# Designing a minibinder against NosL

The target was NosL from Pseudomonadota, an accessory protein of nitrous oxide reductase. Its site combined two loop regions, one containing cysteines and the other a proline-glycine pair, with nearby helices bearing charged and polar side chains. The binder, 92 residues long, faced it with a four-stranded sheet and adjoining loops.

Target sequence: MDRRTLFKGLLALTVVGQAEAAEPAAGRGAEPGADPAPLDHELEKYPRCVVCNMDRRRFHYARHLTHYADDHVDGTCSLECTAEMMLRERRRGFKAIYGPDYGADGEPKPLVDVAAATYLLGSRLPGTMTRRSKYVFADPVAAQRVRQEQGGELATFDEALAASMAEKAEQLGRRYRNDQERLRRKKDGAAS

Starting binder sequence: QKAVYAEIYKLDNGSKLMIIIVEPYPGVYEVYLHYQDKDGNVVNEVIDLDAKDRKELAKKIKDEIKDEIISKVKENNKELEEIADEVAKEIL

Modelled complex:
């Protein structure tokens, strides 16, 4: 039964993945999380999403990396988790954000600066942590070709980020409504 | 928020099924199902569930895959049923 993508990293995850973080490329006085060169060995340093703990190697084609002004770094599995961390950590300031160039050959997809990238939103390619997919391209010509094949709309990083935030707001509304339904069923299910 | 399950299945005919389950709060789950057939047709579902334990979660996930993917896709039923069984087993 070999119809699965290699998931196994199994890795089991568990035990430790917590990186030993590693290389303290940090400067003097910096706390242990500072990393002035976050792209060097990035998946070894940041193997799991800081929000949801998903494996960034397996979801390499959607992963993002946020480099803050104080050299703190967040690895995420998707733009959706990136948007969440950008809100939480906004007071640090942003130095750069990187996304995976889907148009590049090979795996894992290389990270590129999102400020110059083209996003493809809402194509038939799978979304990660979202219904509406968001894929990143260093080359806008590659983005247009994939759009022709898979649908969707071309966008900037800012537009993709705004879409992710709007989708998270909708998700929160659904969660509230579901919580109200659970309360109603629990009340109705009690023996009265 | 943590991921309880995340997998991408490639079916024999080239179709793909992606399943992601996260637990944003204890006993509360968000389930992302993405199926794309080899012709590019897509079924996407985001499902909110609650479950008191992994046994209940596994049963509900199996039911959701049947209801939201298998019933709508109308192909690969045997393979998709096997995947649903595997997912349920791995959640336990």

All structures and outcomes here were computed, so every gain or loss in binding is a prediction and not a measurement. Each design was made from the running best and compared with it, and every change refers to a binder residue.

## The first strand and its surroundings

Lys10Tyr + Leu49Asp was predicted to bind far more weakly than the starting design. Neither Lys10 in the first strand nor Leu49 in the fourth had a steady target contact, and the variant had no reliable pose, so contacts did not explain the loss. Because its neighbours on both sides faced the target, Leu49 may have pointed into the binder's core, where a charge would be costly.

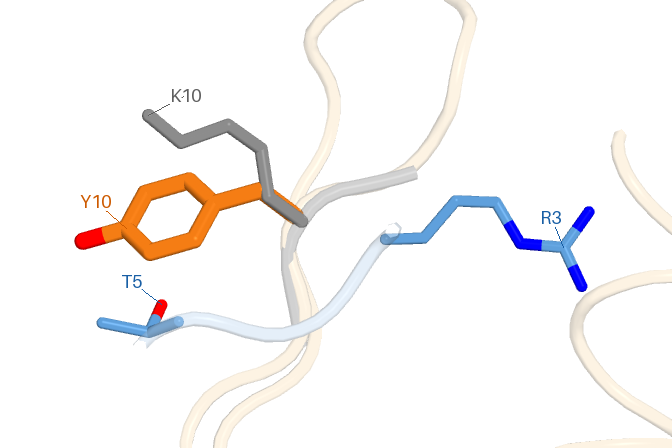
Lys10Tyr laid onto the earlier pose near target Arg3 and Thr5, with the old side chain gray, the new one orange and target residues blue. Here and below, any dashes link polar atoms that lie close in one sampled model; the text follows the consensus of the predictions, so the two can differ.

For Glu7Tyr + Lys10Arg, the predicted effect was strongly negative. Glu7, in the first strand, had formed a salt bridge with target Arg58, which a neutral tyrosine could not reproduce. That was a plausible cost, but the variant could not be placed with confidence and the change at position 10 may have contributed.

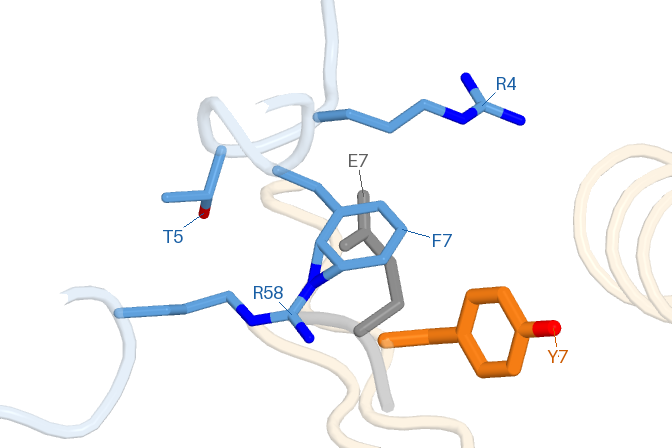
Glu7Tyr laid onto the earlier pose, with target Arg4, Thr5, Phe7 and Arg58.

Ala6Ile + Tyr32Thr was also predicted to bind much more weakly. Ala6 had rested against target Phe59 and hydrogen-bonded through its backbone to target Arg58. Tyr32, in the third strand, had covered target Met129 and Thr130 and hydrogen-bonded to target Gln171. No dependable pose emerged. Isoleucine may have crowded a close fit, while threonine probably lacked the ring's reach.

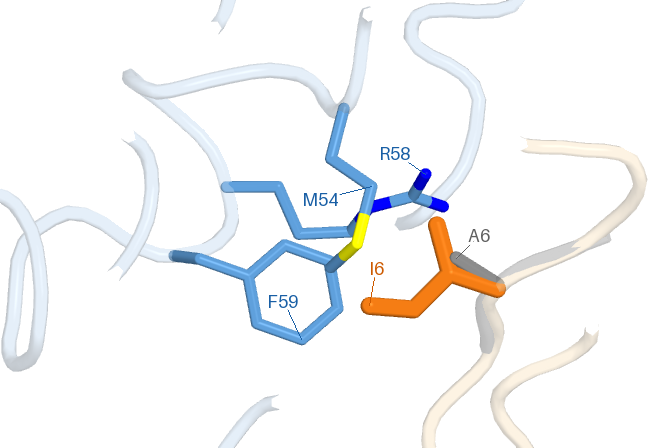
Ala6Ile overlaid on the earlier pose, beside target Met54, Arg58 and Phe59.

Ala3Asn + Val28Gly had a large negative predicted effect. Ala3, in the amino-terminal loop, had made a backbone-to-backbone hydrogen bond with target Cys52 and leaned on target Met54, whereas Val28 had only grazed target Arg182. The new pose was uncertain. A larger, polar side chain may have suited the methionine poorly, and glycine may have loosened the third strand.

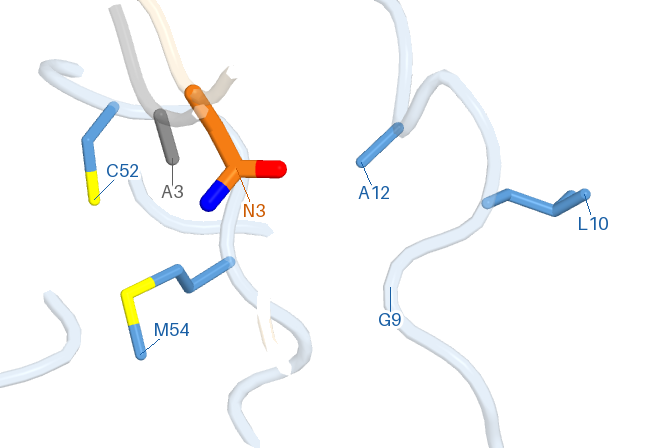
Ala3Asn, shown with target residues including Cys52 and Met54.

Glu7Asp + Pro24Met was predicted to bind more tightly and became the running best. The shorter aspartate kept the salt bridge with target Arg58, while loop residue Met24 touched target Arg175 more lightly than proline had. The pose shifted, bringing Ala6 against target Met54 and Met18 against target Gly127, and giving Ile8 a backbone hydrogen bond to target Arg58. Better seating of the sheet was a likely reason for the gain, though neither change could be credited alone.

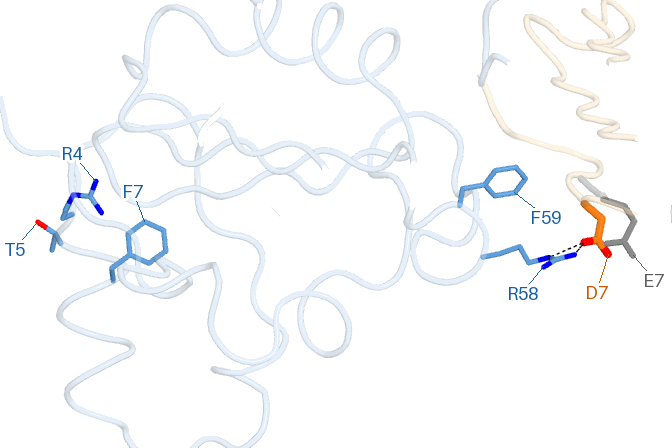
Glu7Asp, shown with target residues including Arg58 and Phe59.

## The binder's ends, loops and central strands

The predicted effect of Gln1Met + Gln36Pro was positive, and both changes were carried forward. Like the glutamine before it, Met1 brushed target Val51, Cys52, Glu84 and Met129, and it now reached target Cys81 too. This largely nonpolar patch plausibly suited methionine. Pro36, in the third strand, gave up a hydrogen bond to target Gln150.

The pose moved again. Ile8 traded target Phe59 for Pro126, Tyr25 settled against target Asp179, and Asn44 gained a hydrogen bond to the backbone of target Leu125. Meanwhile Met18 left target Pro126, and His34 lost its bond to the backbone of target Arg124. The benefit could have come from this wider rearrangement.

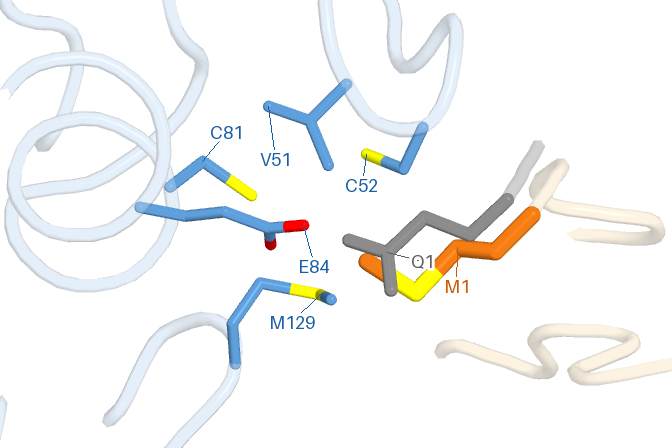
Gln1Met among target Val51, Cys52, Cys81, Glu84 and Met129.

With Lys16Glu + Tyr32Phe, binding was predicted to be far weaker. Position 16, in the second strand, skimmed target Pro126 with either charge. Phe32 still lay on target Met129 and Thr130 but, lacking a hydroxyl, lost the hydrogen bonds to target Lys168 and Gln171. Packing of Tyr25 on target Asp179 and of Asp48 on target Arg174 also disappeared. The hydroxyl therefore seemed valuable, although the charge reversal could not be ruled out.

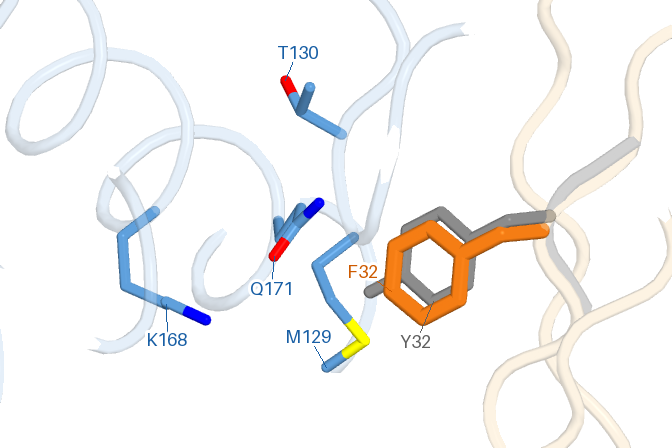
Tyr32Phe with target Met129, Thr130, Lys168 and Gln171.

Met24Glu + Asn41Tyr left predicted binding essentially unchanged and was not kept. Glu24 lay against target Arg175, as methionine had in the running best, without forming a salt bridge. Tyr41, in the fourth strand, stayed in marginal contact with target Arg124. Glu30 gained a salt bridge with target Arg174 while Tyr25 lost its hold on target Asp179, and these effects may have cancelled.

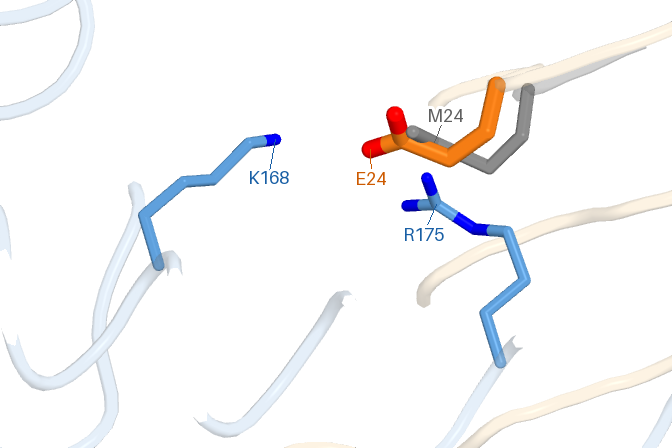
Met24Glu near target Lys168 and Arg175.

Ile8Val + Ile20Val was predicted to bind much more weakly. Ile8 had packed against target Tyr61 and Pro126 and made the backbone bond to target Arg58, but Val8 met only target Phe59. In the second strand, Val20 kept target Met54 and Phe59 yet no longer reached target Thr128. Asp48 also stopped packing on target Arg174. Removing a carbon from each side chain probably left the nonpolar centre of the interface underfilled.

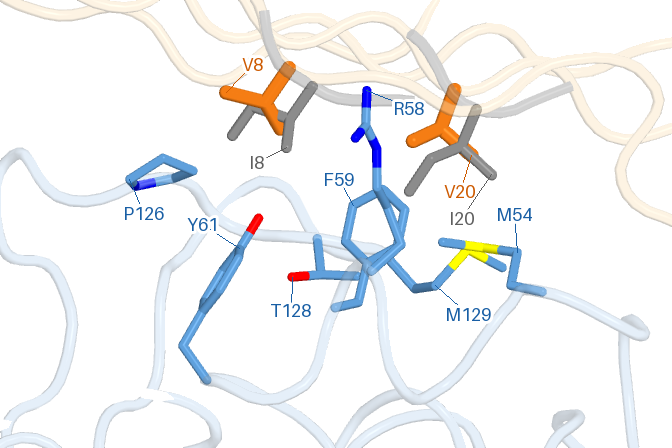
Ile8Val and Ile20Val with target Met54, Arg58, Phe59, Tyr61, Pro126, Thr128 and Met129.

## The fourth strand and its neighbours across the sheet

Glu45Gln + Asp48Gln gave a sharply negative predicted effect. Position 45 made only glancing contact with target Arg131 before and after. Asp48 had packed against target Arg174, formed a salt bridge with it and hydrogen-bonded to target Asn178, whereas Gln48 offered just a hydrogen bond to target Arg175. Asn44 also lost its bond to the backbone of target Leu125. Removing negative charge beside an arginine-rich surface was a reasonable explanation.

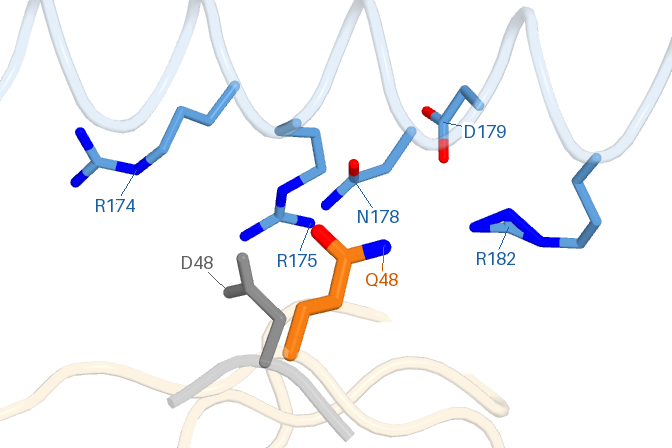
Asp48Gln facing target Arg174, Arg175, Asn178, Asp179 and Arg182.

Predicted binding was far weaker for Ile8Leu + Asp48Asn as well. Leu8 retained the backbone bond to target Arg58 and the contact with target Tyr61, but missed target Pro126. Asn48, similar in shape to aspartate but neutral, lost the salt bridge and merely brushed target Arg175, Asn178 and Arg182. The pose shifted, and Tyr25 stopped packing on target Asp179. Both isoleucine's shape and aspartate's charge may have mattered, since other replacements at these positions had also accompanied losses.

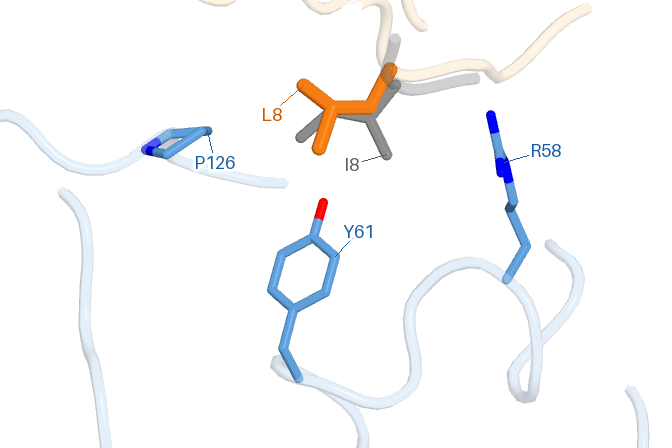
Ile8Leu beside target Arg58, Tyr61 and Pro126.

Tyr32Leu + Asn44Leu had a strongly negative predicted effect. Leu32 kept only the contact with target Met129. Asn44 had hydrogen-bonded to the backbone of target Leu125, Gly127 and Arg131 while packing on target Pro126 and Arg131; Leu44 simply rested on target Thr130 and Arg131. His34 gained contact with target Gly127, but Met18 lost it, and Ile8 lost its backbone bond and its contact with target Pro126. Nonpolar bulk apparently could not replace the polar groups that had positioned the sheet.

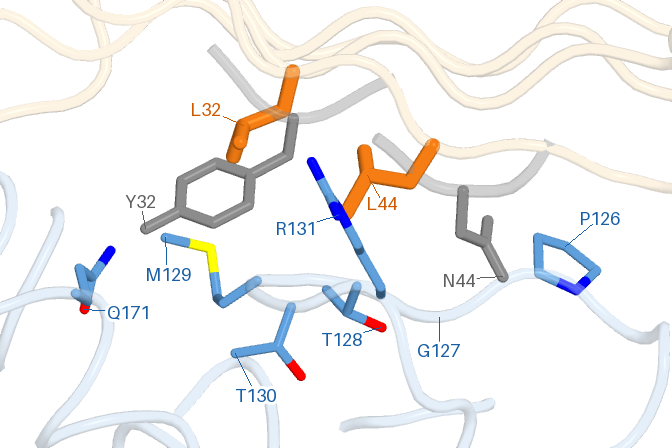
Tyr32Leu and Asn44Leu with target Pro126 through Arg131 and Gln171.

Leu17Phe + Tyr25Phe was predicted to bind more tightly and became the running best. Position 17, in the second strand, had no steady target contact with either residue. Loop residue Tyr25 had hydrogen-bonded to target Asp179 and Arg182, but Phe25 made no lasting contact. As the pose shifted, Asp50 gained a salt bridge with target Arg175, while Asp48 lost its packing on target Arg174 and its bond to target Asn178. The changed residues' own contacts did not explain the gain, which may have come from repositioning or from packing within the binder. Tyr25's contacts were evidently dispensable here.

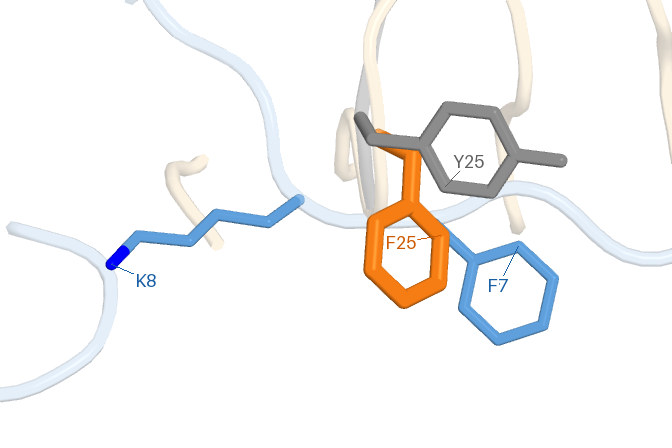
Tyr25Phe, with the old binder laid onto the new pose, near target Phe7 and Lys8.

For Val28Met + Glu30Trp, much weaker binding was predicted. In the third strand, Val28 had only skimmed target Arg175, but Glu30 had formed a salt bridge with target Lys168 and a hydrogen bond with target Gln171. The variant had no trustworthy pose. A bulky, uncharged tryptophan probably suited those polar partners badly, though Met28 could have added crowding.

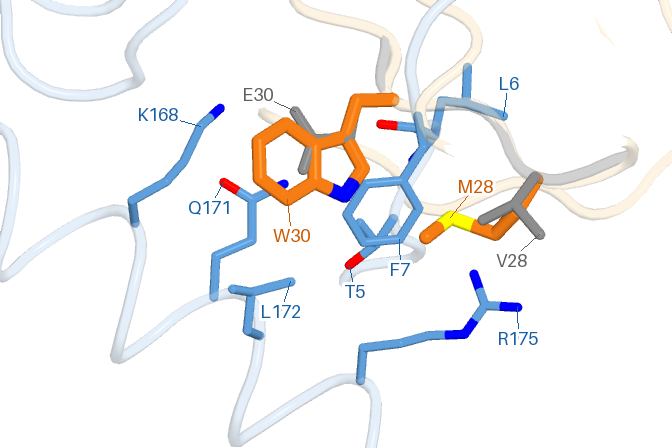
Val28Met and Glu30Trp laid onto the earlier pose, with target residues including Lys168, Gln171, Leu172 and Arg175.

## The target loop around Pro126

The predicted effect of Tyr32Phe + Asn44Val was large and negative. In the running best, Tyr32 hydrogen-bonded to target Lys168, and Asn44 to the backbone of target Leu125 and Gly127. Neither new side chain could make such bonds, which offered a likely explanation, although the variant's pose was too uncertain to confirm it.

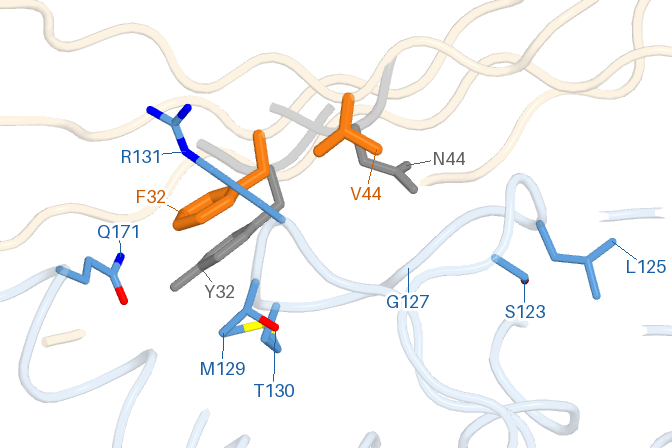
Tyr32Phe and Asn44Val with target residues including Leu125, Gly127, Met129, Thr130 and Gln171.

Met18Gln + Asn44Val was predicted to bind far more weakly. Met18, in the second strand, had packed on target Phe59 and Gly127; Gln18 instead hydrogen-bonded to target Tyr61 and the backbone of target Gly127. Val44 retained only the packing on target Arg131. The pose shifted, and Asp50 lost its salt bridge with target Arg175. The new bonds at position 18 did not appear to make up for these losses.

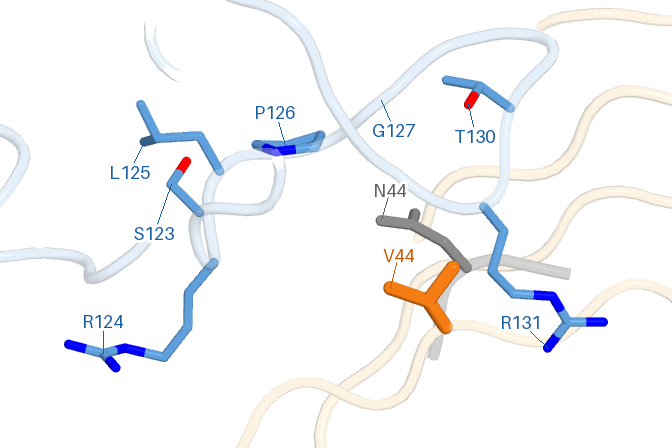
Asn44Val beside target Ser123 through Gly127, Thr130 and Arg131.

Asn44Val + Ser71Gly likewise had a strongly negative predicted effect, and no convincing pose was found. Ser71 sat in a binder helix without steady target contact, though glycine could have destabilised that helix. Asn44Val had now accompanied a large loss with three different partners, which implicated the missing bonds to the target's backbone even though the change was never tested alone.

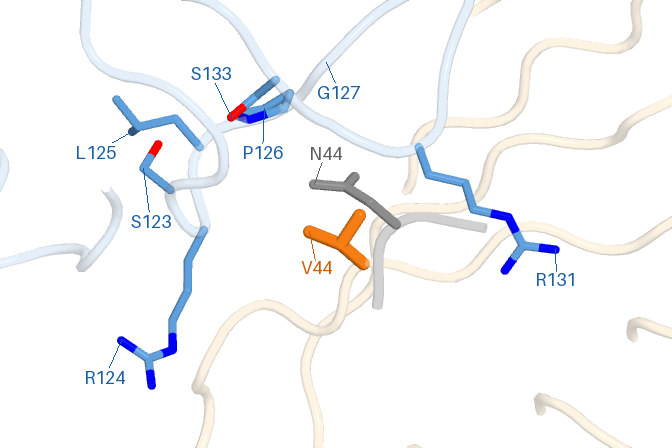
Asn44Val with target Ser123 through Gly127, Arg131 and Ser133.

## The whole interface

The best design overall carried Gln1Met + Glu7Asp + Leu17Phe + Pro24Met + Tyr25Phe + Gln36Pro. It was predicted to bind far more tightly than the starting design, and its interface was modelled with confidence.

Final binder sequence: MKAVYADIYKLDNGSKFMIIIVEMFPGVYEVYLHYPDKDGNVVNEVIDLDAKDRKELAKKIKDEIKDEIISKVKENNKELEEIADEVAKEIL

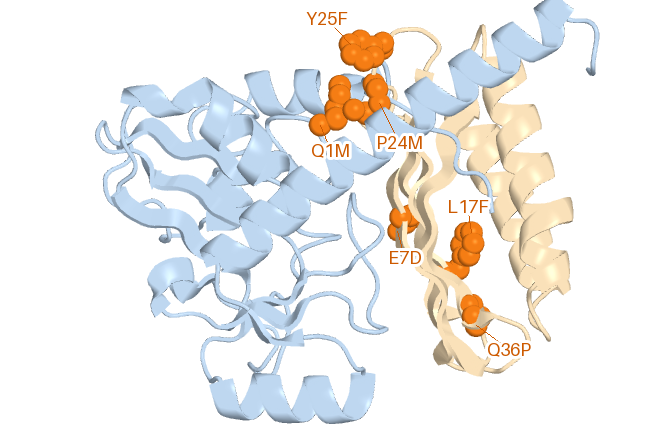
The final complex, with the target pale blue, the binder pale orange and side chains that differ from the start as orange spheres.

The predictions favoured a closely fitted nonpolar centre. Binder Ala3 and Ala6 sat against target Met54, while Ile8, Met18 and Ile20 together covered target Phe59 and the stretch from Pro126 to Thr128. Met1 and Val22 met target Met129. Backbone hydrogen bonds from binder Ala3 to target Cys52 and from Ile8 to target Arg58 secured the edge.

Around that centre, they favoured specific polar side chains on the binder: asparagine at 44 for the target's loop backbone, and tyrosine at 32 to cover target Met129 and Thr130 while reaching Lys168. Acids were favoured at 7 for target Arg58, at 30 for target Lys168, and at 48 and 50 beside the arginine-rich helix. Binder positions 24 and 41 appeared more tolerant.

Because changes always came in pairs, these preferences remained inferences. The predictions argued against enlarging the binder's Ala3 or Ala6, shortening or reshaping its interface isoleucines, neutralising the acids at 7, 30 or 48, and above all removing the hydrogen-bonding groups of Tyr32 and Asn44.